Engineer: What surface does this nanobody cover on the F-box associated domain-containing protein sdz-33 of Caenorhabditis elegans?

Target: MATVPFPILCLPDFVLQKSLKLMGVVEHLCLSILSKNIKQLIATLKGYPKCFSFKFVPFTSLTVVGERFKHFSFRFDIDESSQNANLRSYTDEGTYITLTVPGFTVKHWIEHVAYVLCRNNSIKLVLWEPNIDEVYEIVKDMRTVEVVIVSSEIQSCHLLKLFPSLRYLGVYKAPISAQILTYNLLHLEVKTKVTLNDILISNCSNFSISGNDVSDKELNFFMRSWIKGSNPRLTKFYIRNSLRVRDPYLETVLFQNIDYIETHKKIYWRTFEISRPDGTKADVMWDPLYNSYFNMTVQH

Starting binder: QVQLVESGGGLVQPGGSLRLSCAASGFTFSSYAMTWVRQAPGKGPEWIAVITEGGSTMRTDSTKGRFTISRDNAKNTLYLQMTSLKPEDTALYYCAKGSPWSGRYMDYRGPGTQVTVSS

The two are predicted to dock like this:
């Protein structure tokens, strides 16, 4: 089938900008290598309002994540002798186009994609058994605000040394370390095994846990510890329980030896308020029927 | 004034290779993106590969990575290296000034060179 695309580059700049706003990520990447002027024009669209992070996986691919969870994946074909890299992109119809820019390595492509598609030159790294020093060399000139460790063993002190301004960290498969738990993160997301002690020593502001079996007795101990002053930076604590059916949390166990006020009661979720002696309050909510989550949010 | 003259086509067996050339004159070659297009019998034109003035390239998946576009600005010449040729690659191949997204790339094209892949 012969394909002759619309001749968008012959349009006046203001019409061209309107037309570009209707296009997707792959079209923007294709057009962005055609000239410096078109690259700059696409970058001035302020990126995608719904695209605010990159996922960086092993050196063979890059994922751009937009709002509403739409993902755009790119594969690198790397010439080992020159380190030049081709970028393969997929269209919505399942076909793909190969892009080549003379002298572009993986680092050049990541910088280009960030410049064209993202605001603030920021990326989210998704680390899948990488050499962390090689990853650092690629991204050191970028504003890296988020790291997710998926399936690799990375020494925590080395990671924190390379990324001292780290705000968001996800640990999906590797065991979590005390260095990470006690670090002053804005957000810590864990999909690996977490013990009650790990929860108690954590120093992040937002703590999200998935795929763990934290019991109502353990949550009771955590809440009693919080009332006594544990987790002083914590503003939100969230558990998404295992997909497997488990016993629902019991109100009498959860709140044993805890003064509380029930603030909302529905079939699928109930909301309670607990307080520290200094008057600091937290909202507690869980799913009493299916036990699918537990949430505690500190009021301020 | 714009002239594009293709050469290097011919009859070749499946699995063979050809290198197509496009000699350009009548414009500043180094200032424009260039495109290879093919048109098989009874079908419409299909762009295959684009090369920018700076040497960046774009190619469609229809050729499965077997075709490579290049340019020599000193010789005002565009090239298409074709490998692992198949009968379905039989077509008239021509070069065009500009990219598929410019409004004039089909206006400035050569007469083409025939590539026939047959056993």
């Amino acid at each position: 089938m012969a394909t002759v695309p619309f001749p968008i580059l012959c349009l006046p700049d203001f019409v061209l900008q309107k037309s570009l706003k209707l296009m997707g990520v792959v079209e923007h990447l294709c057009l962005s290598i055609l000239s410096k002027n078109i690259k700059q024009l696409i970058a001035t669209l302020k990126g995608y309002p719904k695209c605010f992070s990159f996922k960086f996986v092993p050196f063979t691919s890059l994922t751009v994540v937009g709002e509403r969870f739409k993902h755009f994946s790119f594969r690198f074909d790397i010439d080992e002798s020159s380190q030049n890299a081709n970028l393969r992109s997929y269209t919505d119809e399942g076909t793909y186009i190969t892009l080549t820019v003379p002298g572009f390595t993986v680092k050049h492509w990541i910088e280009h994609v960030a410049y064209v598609l993202c605001r603030n030159n920021s990326i989210k790294l998704v680390l899948w058994e990488p050499n962390i020093d090689e990853v650092y060399e690629i991204v050191k000139d970028m504003r890296t605000v988020e790291v997710v460790i998926v399936s690799s063993e990375i020494q925590s002190c080395h990671l924190l040394k390379l990324f001292p301004s780290l705000r968001y960290l996800g640990v999906y498969k590797a065991p979590i370390s005390a260095q990470i738990l006690t670090y002053n993160l804005l957000h810590l997301e864990v999909k690996t095994k977490v013990t009650l002690n790990d929860i108690l020593i954590s120093n992040c502001s937002n703590f999200s846990i998935s795929g763990n079996d934290v019991s109502d007795k353990e949550l009771n101990f955590f809440m009693r510890s919080w009332i006594k002053g544990s987790n002083p930076r914590l503003t939100k604590f969230y558990i998404r329980n295992s997909l497997r059916v488990r016993d629902p949390y019991l109100e009498t166990v959860l709140f044993q030896n805890i003064d509380y006020i029930e603030t909302h009661k529905k079939i699928y979720w109930r909301t309670f308020e607990i307080s520290r002696p200094d008057g600091t309050k937290a909202d507690v909510m869980w799913d009493p029927l299916y036990n699918s989550y537990f949430n505690m949010t500190v009021q301020h | 004034q714009v002239q594009l003259v293709e050469s290097g086509g011919g009859l070749v067996q499946p699995g063979g290779s050809l290198r197509l050339s496009c000699a350009a004159s009548g414009f500043t070659f180094s200032s424009y993106a260039m495109t290879w297009v093919r048109q098989a019998p009874g079908k419409g034109p299909e762009w295959i590969a684009v090369i920018t003035e700076g040497g960046s390239t774009m190619r469609t998946d229809s050729t499965k990575g077997r075709f490579t576009i290049s340019r020599d600005n000193a010789k005002n010449t565009l090239y298409l290296q074709m490998t692992s040729l198949k009968p379905e690659d039989t077509a008239l191949y021509y070069c065009a000034k500009g990219s598929p997204w410019s409004g004039r790339y089909m206006d400035y094209r050569g007469p083409g060179t025939q590539v026939t892949v047959s056993s």

Analyst: It covers the target's N-terminal stretch, a greasy helical patch including Ile8, Leu9, Leu31 and Leu34, and a strand around Thr98. Numbering is sequential along each chain, with no antibody scheme. Every structure and effect here is computed by a model, not measured.

Engineer: Take phenylalanine in place of the binder's Ser56 and leucine in place of Thr57.

Analyst: In CDR2, Ser56 touches target Val101, and Thr57 pairs backbones with target Thr100. Predicted binding is reduced. The mutant cannot be placed reliably, perhaps because the added bulk disturbs that pairing.

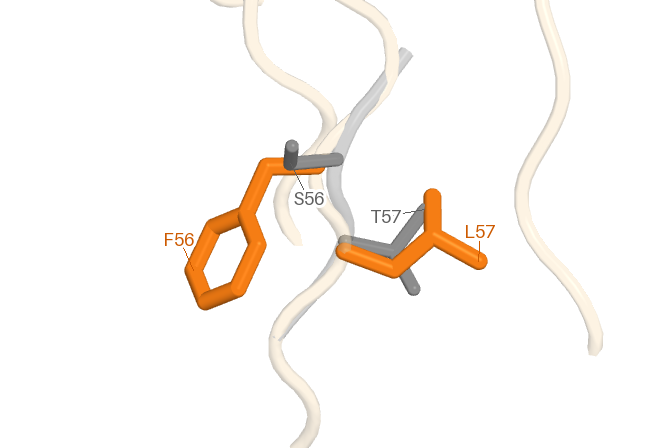
Phenylalanine replaces Ser56 and leucine replaces Thr57, with old side chains gray, new ones orange, and no target residue (otherwise blue) near enough to draw. In every panel, a dashed line is a polar contact in that particular model; only those that persist from model to model count as bonds in the text.

Engineer: What about serine in place of both Tyr32 and Thr52?

Analyst: Tyr32 in CDR1 has no consistent contact, while Thr52 in CDR2 rests on target Leu34. Predicted binding is greatly improved, making this the parent sequence for further swaps. Ser52 keeps that contact as the binder shifts, Val50 joins it, and Ser56 hydrogen-bonds to target Ile33's backbone. Binder Trp101 loses its backbone bonds to target Ile8 and Leu9. A smaller residue 52 may let CDR2 settle closer, but neither swap is isolated.

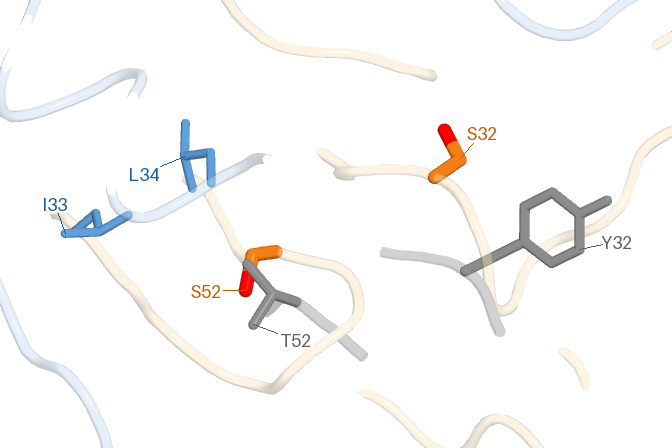
Serines replace Tyr32 and Thr52, shown with target Ile33 and Leu34.

Engineer: And tyrosine in place of Ala33, serine in place of Glu53 and aspartate in place of Arg104?

Analyst: Ala33 has no regular partner, Glu53 grazes target Leu34, and Arg104 grazes target Pro7. Predicted binding is sharply reduced. No dependable arrangement emerges; the tyrosine may be too large.

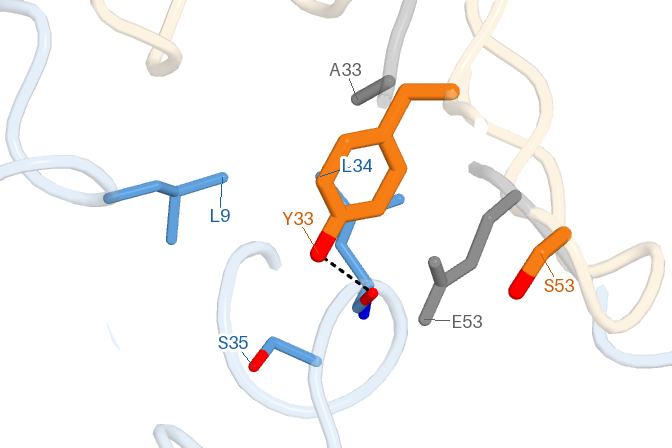
Tyrosine replaces Ala33 and serine replaces Glu53, near target Leu9, Leu34 and Ser35.

Engineer: In CDR3, how about histidine in place of Trp101, aspartate in place of Ser102 and leucine in place of Arg104?

Analyst: Trp101 lies against target Glu27, Cys30 and Leu31; the others brush target Ile8 and Pro7. This mutant's predicted binding is reduced. The binder shifts, with His101 meeting target Leu9 and Cys10, Asp102 bonding to target Ile8's backbone, and Leu104 reaching target Ile8 and Leu31. Losing tryptophan's broad ring may outweigh those gains.

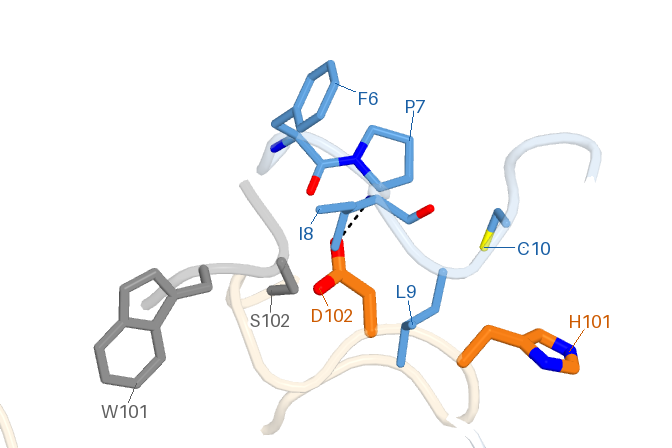
Histidine replaces Trp101 and aspartate replaces Ser102, beside target Phe6 through Cys10.

Engineer: Suppose serine goes in place of both Glu53 and Arg104, and valine in place of Ser99.

Analyst: Their contacts are faint: Glu53 with target Leu34, Arg104 with target Pro7, and Ser99 with target Leu31 and Leu34. Predicted binding is reduced. Ser104 meets Pro7, but Val99 only skims the patch. Binder Trp47 and Met58 lose target Ile97 and Leu34 respectively, which may explain the drop.

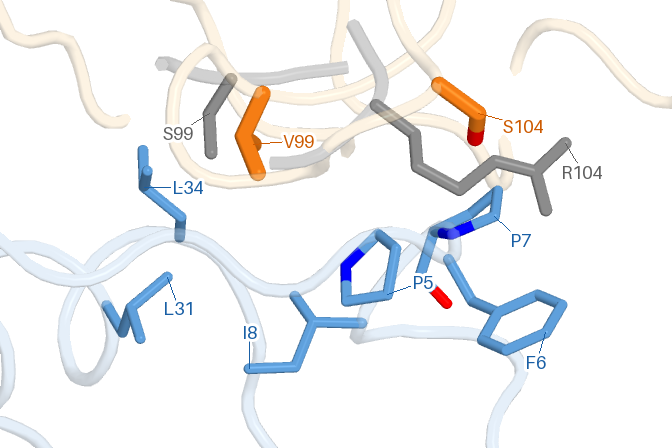
Valine replaces Ser99 and serine replaces Arg104, near target Pro7, Ile8, Leu31 and Leu34.

Engineer: Tyrosine in place of Ser52, methionine in place of Arg104 and leucine in place of Tyr108?

Analyst: Ser52 sits against target Leu34, while the others graze target Pro7 and Phe6. Predicted binding is greatly reduced. The placement is uncertain, and I suspect a ring cannot fit at 52.

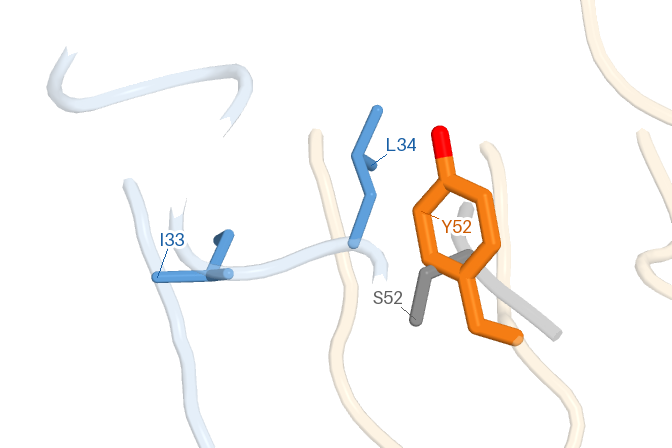
Tyrosine replaces Ser52 beside target Ile33 and Leu34.

Engineer: What of serine in place of Glu53, tyrosine in place of Ser102 and glutamate in place of Arg104?

Analyst: The originals lightly touch target Leu34, Ile8 and Pro7, respectively. Predicted binding is steeply reduced. Without a trustworthy complex, contacts cannot say why.

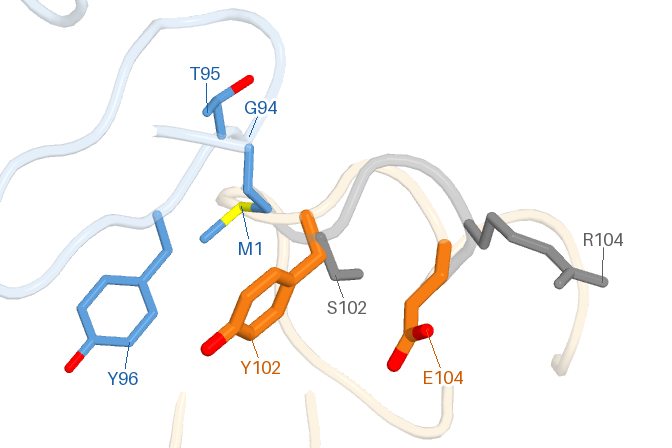
Tyrosine replaces Ser102 and glutamate replaces Arg104, shown with target Met1, Gly94, Thr95 and Tyr96.

Engineer: Consider valine in place of Ala33, serine in place of Glu53, phenylalanine in place of Ser99 and aspartate in place of Arg104.

Analyst: Ala33 lacks a partner, and the rest skim target Leu34, Leu31 and Pro7. Predicted binding is slightly improved, giving a new parent sequence. Val33 reaches target Leu9, and Phe99 covers target Ile8, Leu9, Leu31 and Leu34, though binder Val50 and Met58 leave Leu34. Burying that greasy patch probably helps. Since Ser53 and Asp104 are tolerated here, Tyr33 looks the likelier culprit earlier.

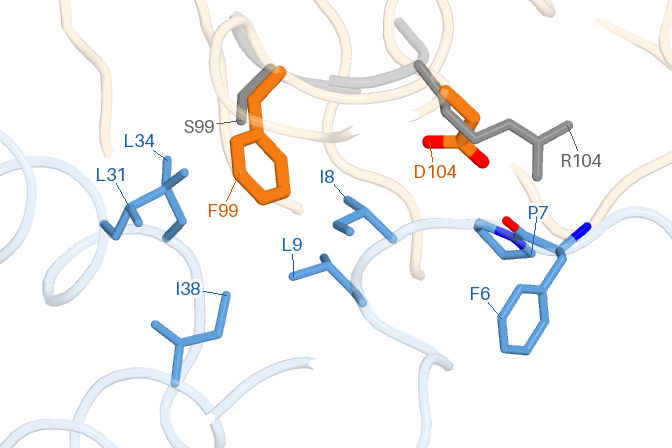
Phenylalanine replaces Ser99 and aspartate replaces Arg104, near target Pro7, Ile8, Leu9, Leu31 and Leu34.

Engineer: Now valine in place of Phe99 and isoleucine in place of Ser102?

Analyst: Phe99 spans that patch, and Ser102 now rests on target Ile8. Predicted binding is essentially unchanged. In a shifted complex, Val99 keeps target Leu31 and Leu34, while Ile102 finds target Leu11, Leu16 and Leu31. Gains and losses may cancel.

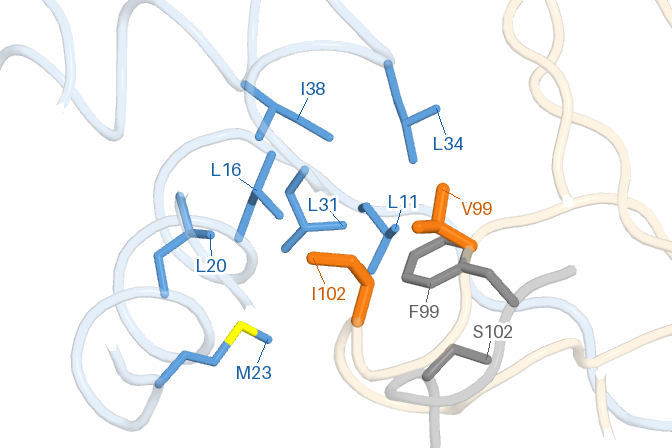
Valine replaces Phe99 and isoleucine replaces Ser102, near target Leu11, Leu16, Leu31 and Leu34.

Engineer: And valine in place of Phe99 with leucine in place of Ser102?

Analyst: Starting from those same contacts, predicted binding is again about unchanged, so the parent sequence stays. Val99 touches target Leu9 and Leu34, and Leu102 touches target Ile8 and Leu31, apparently sharing out phenylalanine's job.

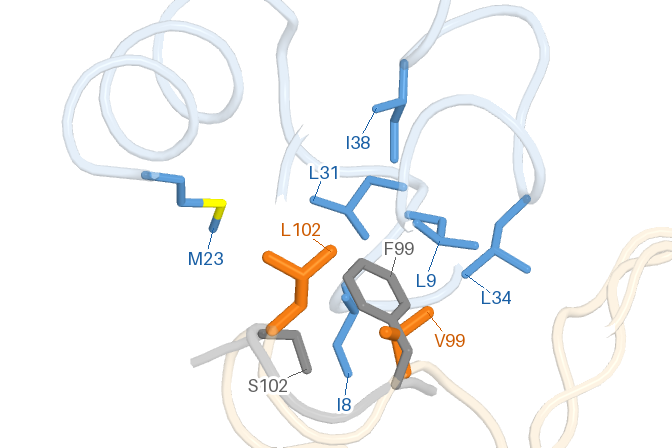
Valine replaces Phe99 and leucine replaces Ser102, near target Ile8, Leu9, Leu31 and Leu34.

Engineer: How about phenylalanine in place of Ser52, tyrosine in place of Ser56, valine in place of Thr57 and serine in place of Arg59?

Analyst: The two serines contact target Leu34, Ile33 and Val101; Thr57 and Arg59 pair backbones with target Thr100 and Thr98. Here predicted binding is greatly reduced. The binder finds no convincing position, plausibly because the rings push CDR2 off the strand.

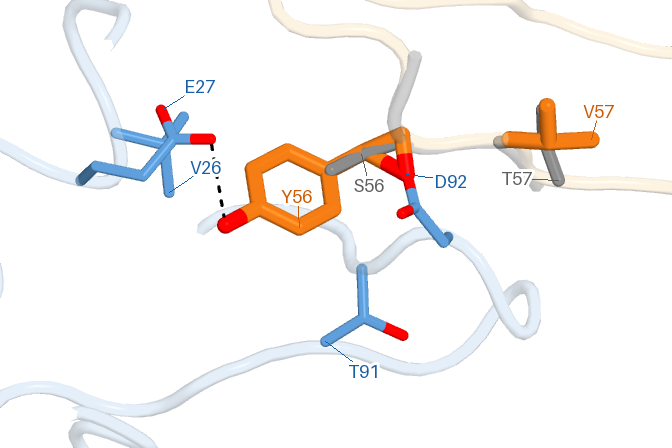
Tyrosine replaces Ser56 and valine replaces Thr57, shown with target Val26, Glu27, Thr91 and Asp92.

Engineer: Take isoleucine in place of both Val33 and Phe99, phenylalanine in place of Ser102 and arginine in place of Gly103.

Analyst: Val33 touches target Leu9, Phe99 the helical patch, Ser102 target Ile8, and Gly103 nothing consistently. Predicted binding is slightly improved, and this becomes the parent sequence. Binder Ile33 meets target Leu9 and Leu34, Ile99 meets target Leu9 and Leu31, and Phe102 covers target Ile8, Met23 and Leu31. Arg103 stays free, while binder Val50 and Met58 regain Leu34. Wider nonpolar coverage is the likely benefit.

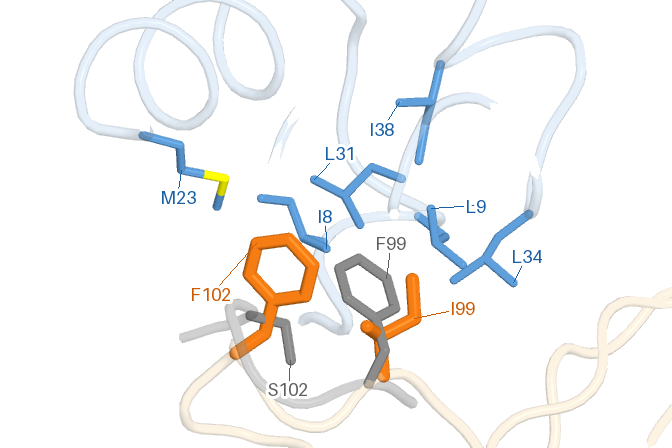
Isoleucine replaces Phe99 and phenylalanine replaces Ser102, near target Ile8, Leu9, Met23 and Leu31.

Engineer: What does valine in place of Asp107 do?

Analyst: Asp107 skims target Met1, Ala2, Thr3 and Pro5. The swap leaves predicted binding about unchanged and is not kept. Val107 lies against target Val4 and Pro5, but this loop may offer little extra grip.

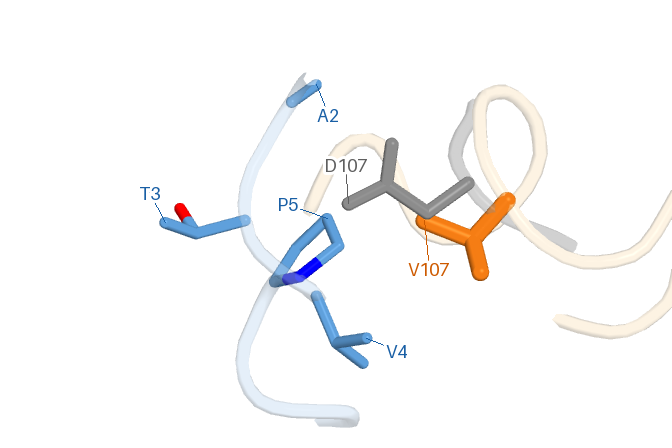
Valine replaces Asp107 beside target Ala2 through Pro5.

Engineer: Glutamine in place of Arg103 and histidine in place of Asp104?

Analyst: Arg103 has no regular partner, and Asp104 now leans on target Pro5. Predicted binding is effectively unchanged, so the parent sequence stands. Neither newcomer holds a contact. The binder shifts, its Gln1 and Val2 bonding to target Val4's backbone while Phe102 leaves target Ile8, possibly an even trade.

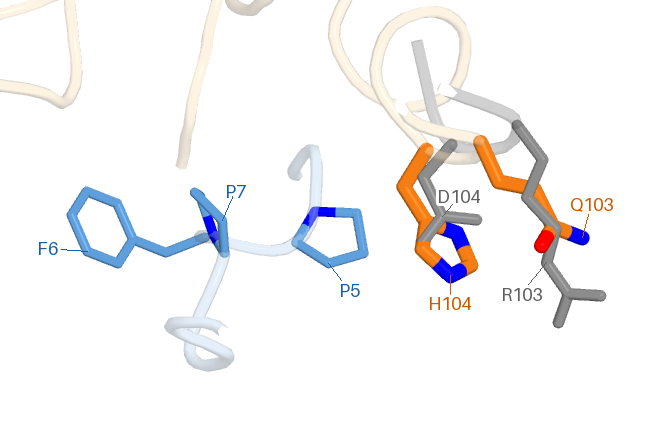
Glutamine replaces Arg103 and histidine replaces Asp104, near target Pro5, Phe6 and Pro7.

Engineer: And tyrosine in place of Ser53, leucine in place of Phe102 and valine in place of Tyr108?

Analyst: Ser53 is free, Phe102 covers target Ile8, Met23 and Leu31, and Tyr108 touches target Val4. Predicted binding is reduced. With the binder shifted, Tyr53 bonds to target Pro5's backbone, Leu102 meets only target Leu16, and Val108 has no lasting contact. Uncovering the helical patch may be the cost.

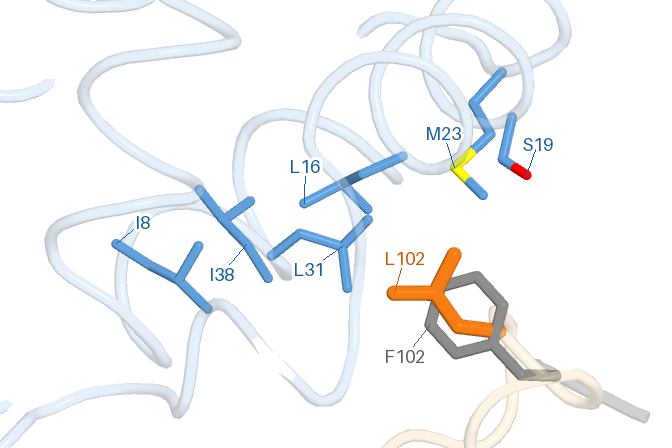
Leucine replaces Phe102 near target Ile8, Leu16, Met23 and Leu31.

Engineer: Which design comes out best?

Analyst: The one carrying Ser32, Ile33, Ser52, Ser53, Ile99, Phe102, Arg103 and Asp104. Its predicted binding is greatly improved over the start, with moderate confidence in the modelled interface.

Final binder: QVQLVESGGGLVQPGGSLRLSCAASGFTFSSSIMTWVRQAPGKGPEWIAVISSGGSTMRTDSTKGRFTISRDNAKNTLYLQMTSLKPEDTALYYCAKGIPWFRDYMDYRGPGTQVTVSS

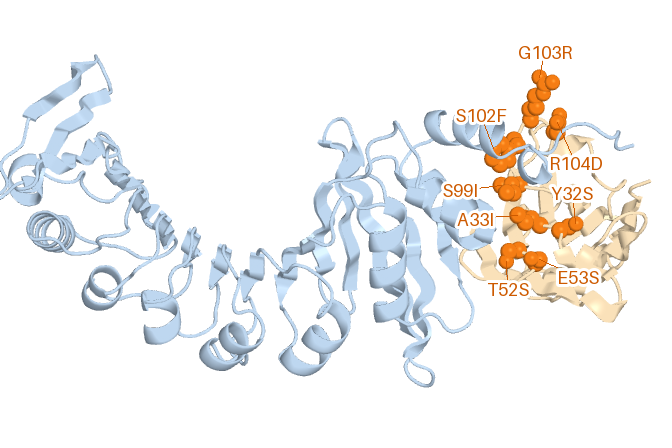
The final complex shows the target in pale blue, the binder in pale orange and the changed side chains as orange spheres.

Engineer: So what does this target want from a binder?

Analyst: The predictions favor nonpolar cover over target Ile8, Leu9, Leu31 and Leu34: branched side chains at binder positions 33 and 99, together with tryptophan at 101 and phenylalanine at 102. They also favor small residues at binder 52 and 56, beside the backbone pairing of Thr57 and Arg59 with the target strand and binder Asp61's salt bridge to target Arg88. Mutants with rings at binder 33, 52 or 56 all fare worse, and extra contacts with the target's N-terminal loop bring no clear gain. Most swaps come in groups, so these preferences remain inferences.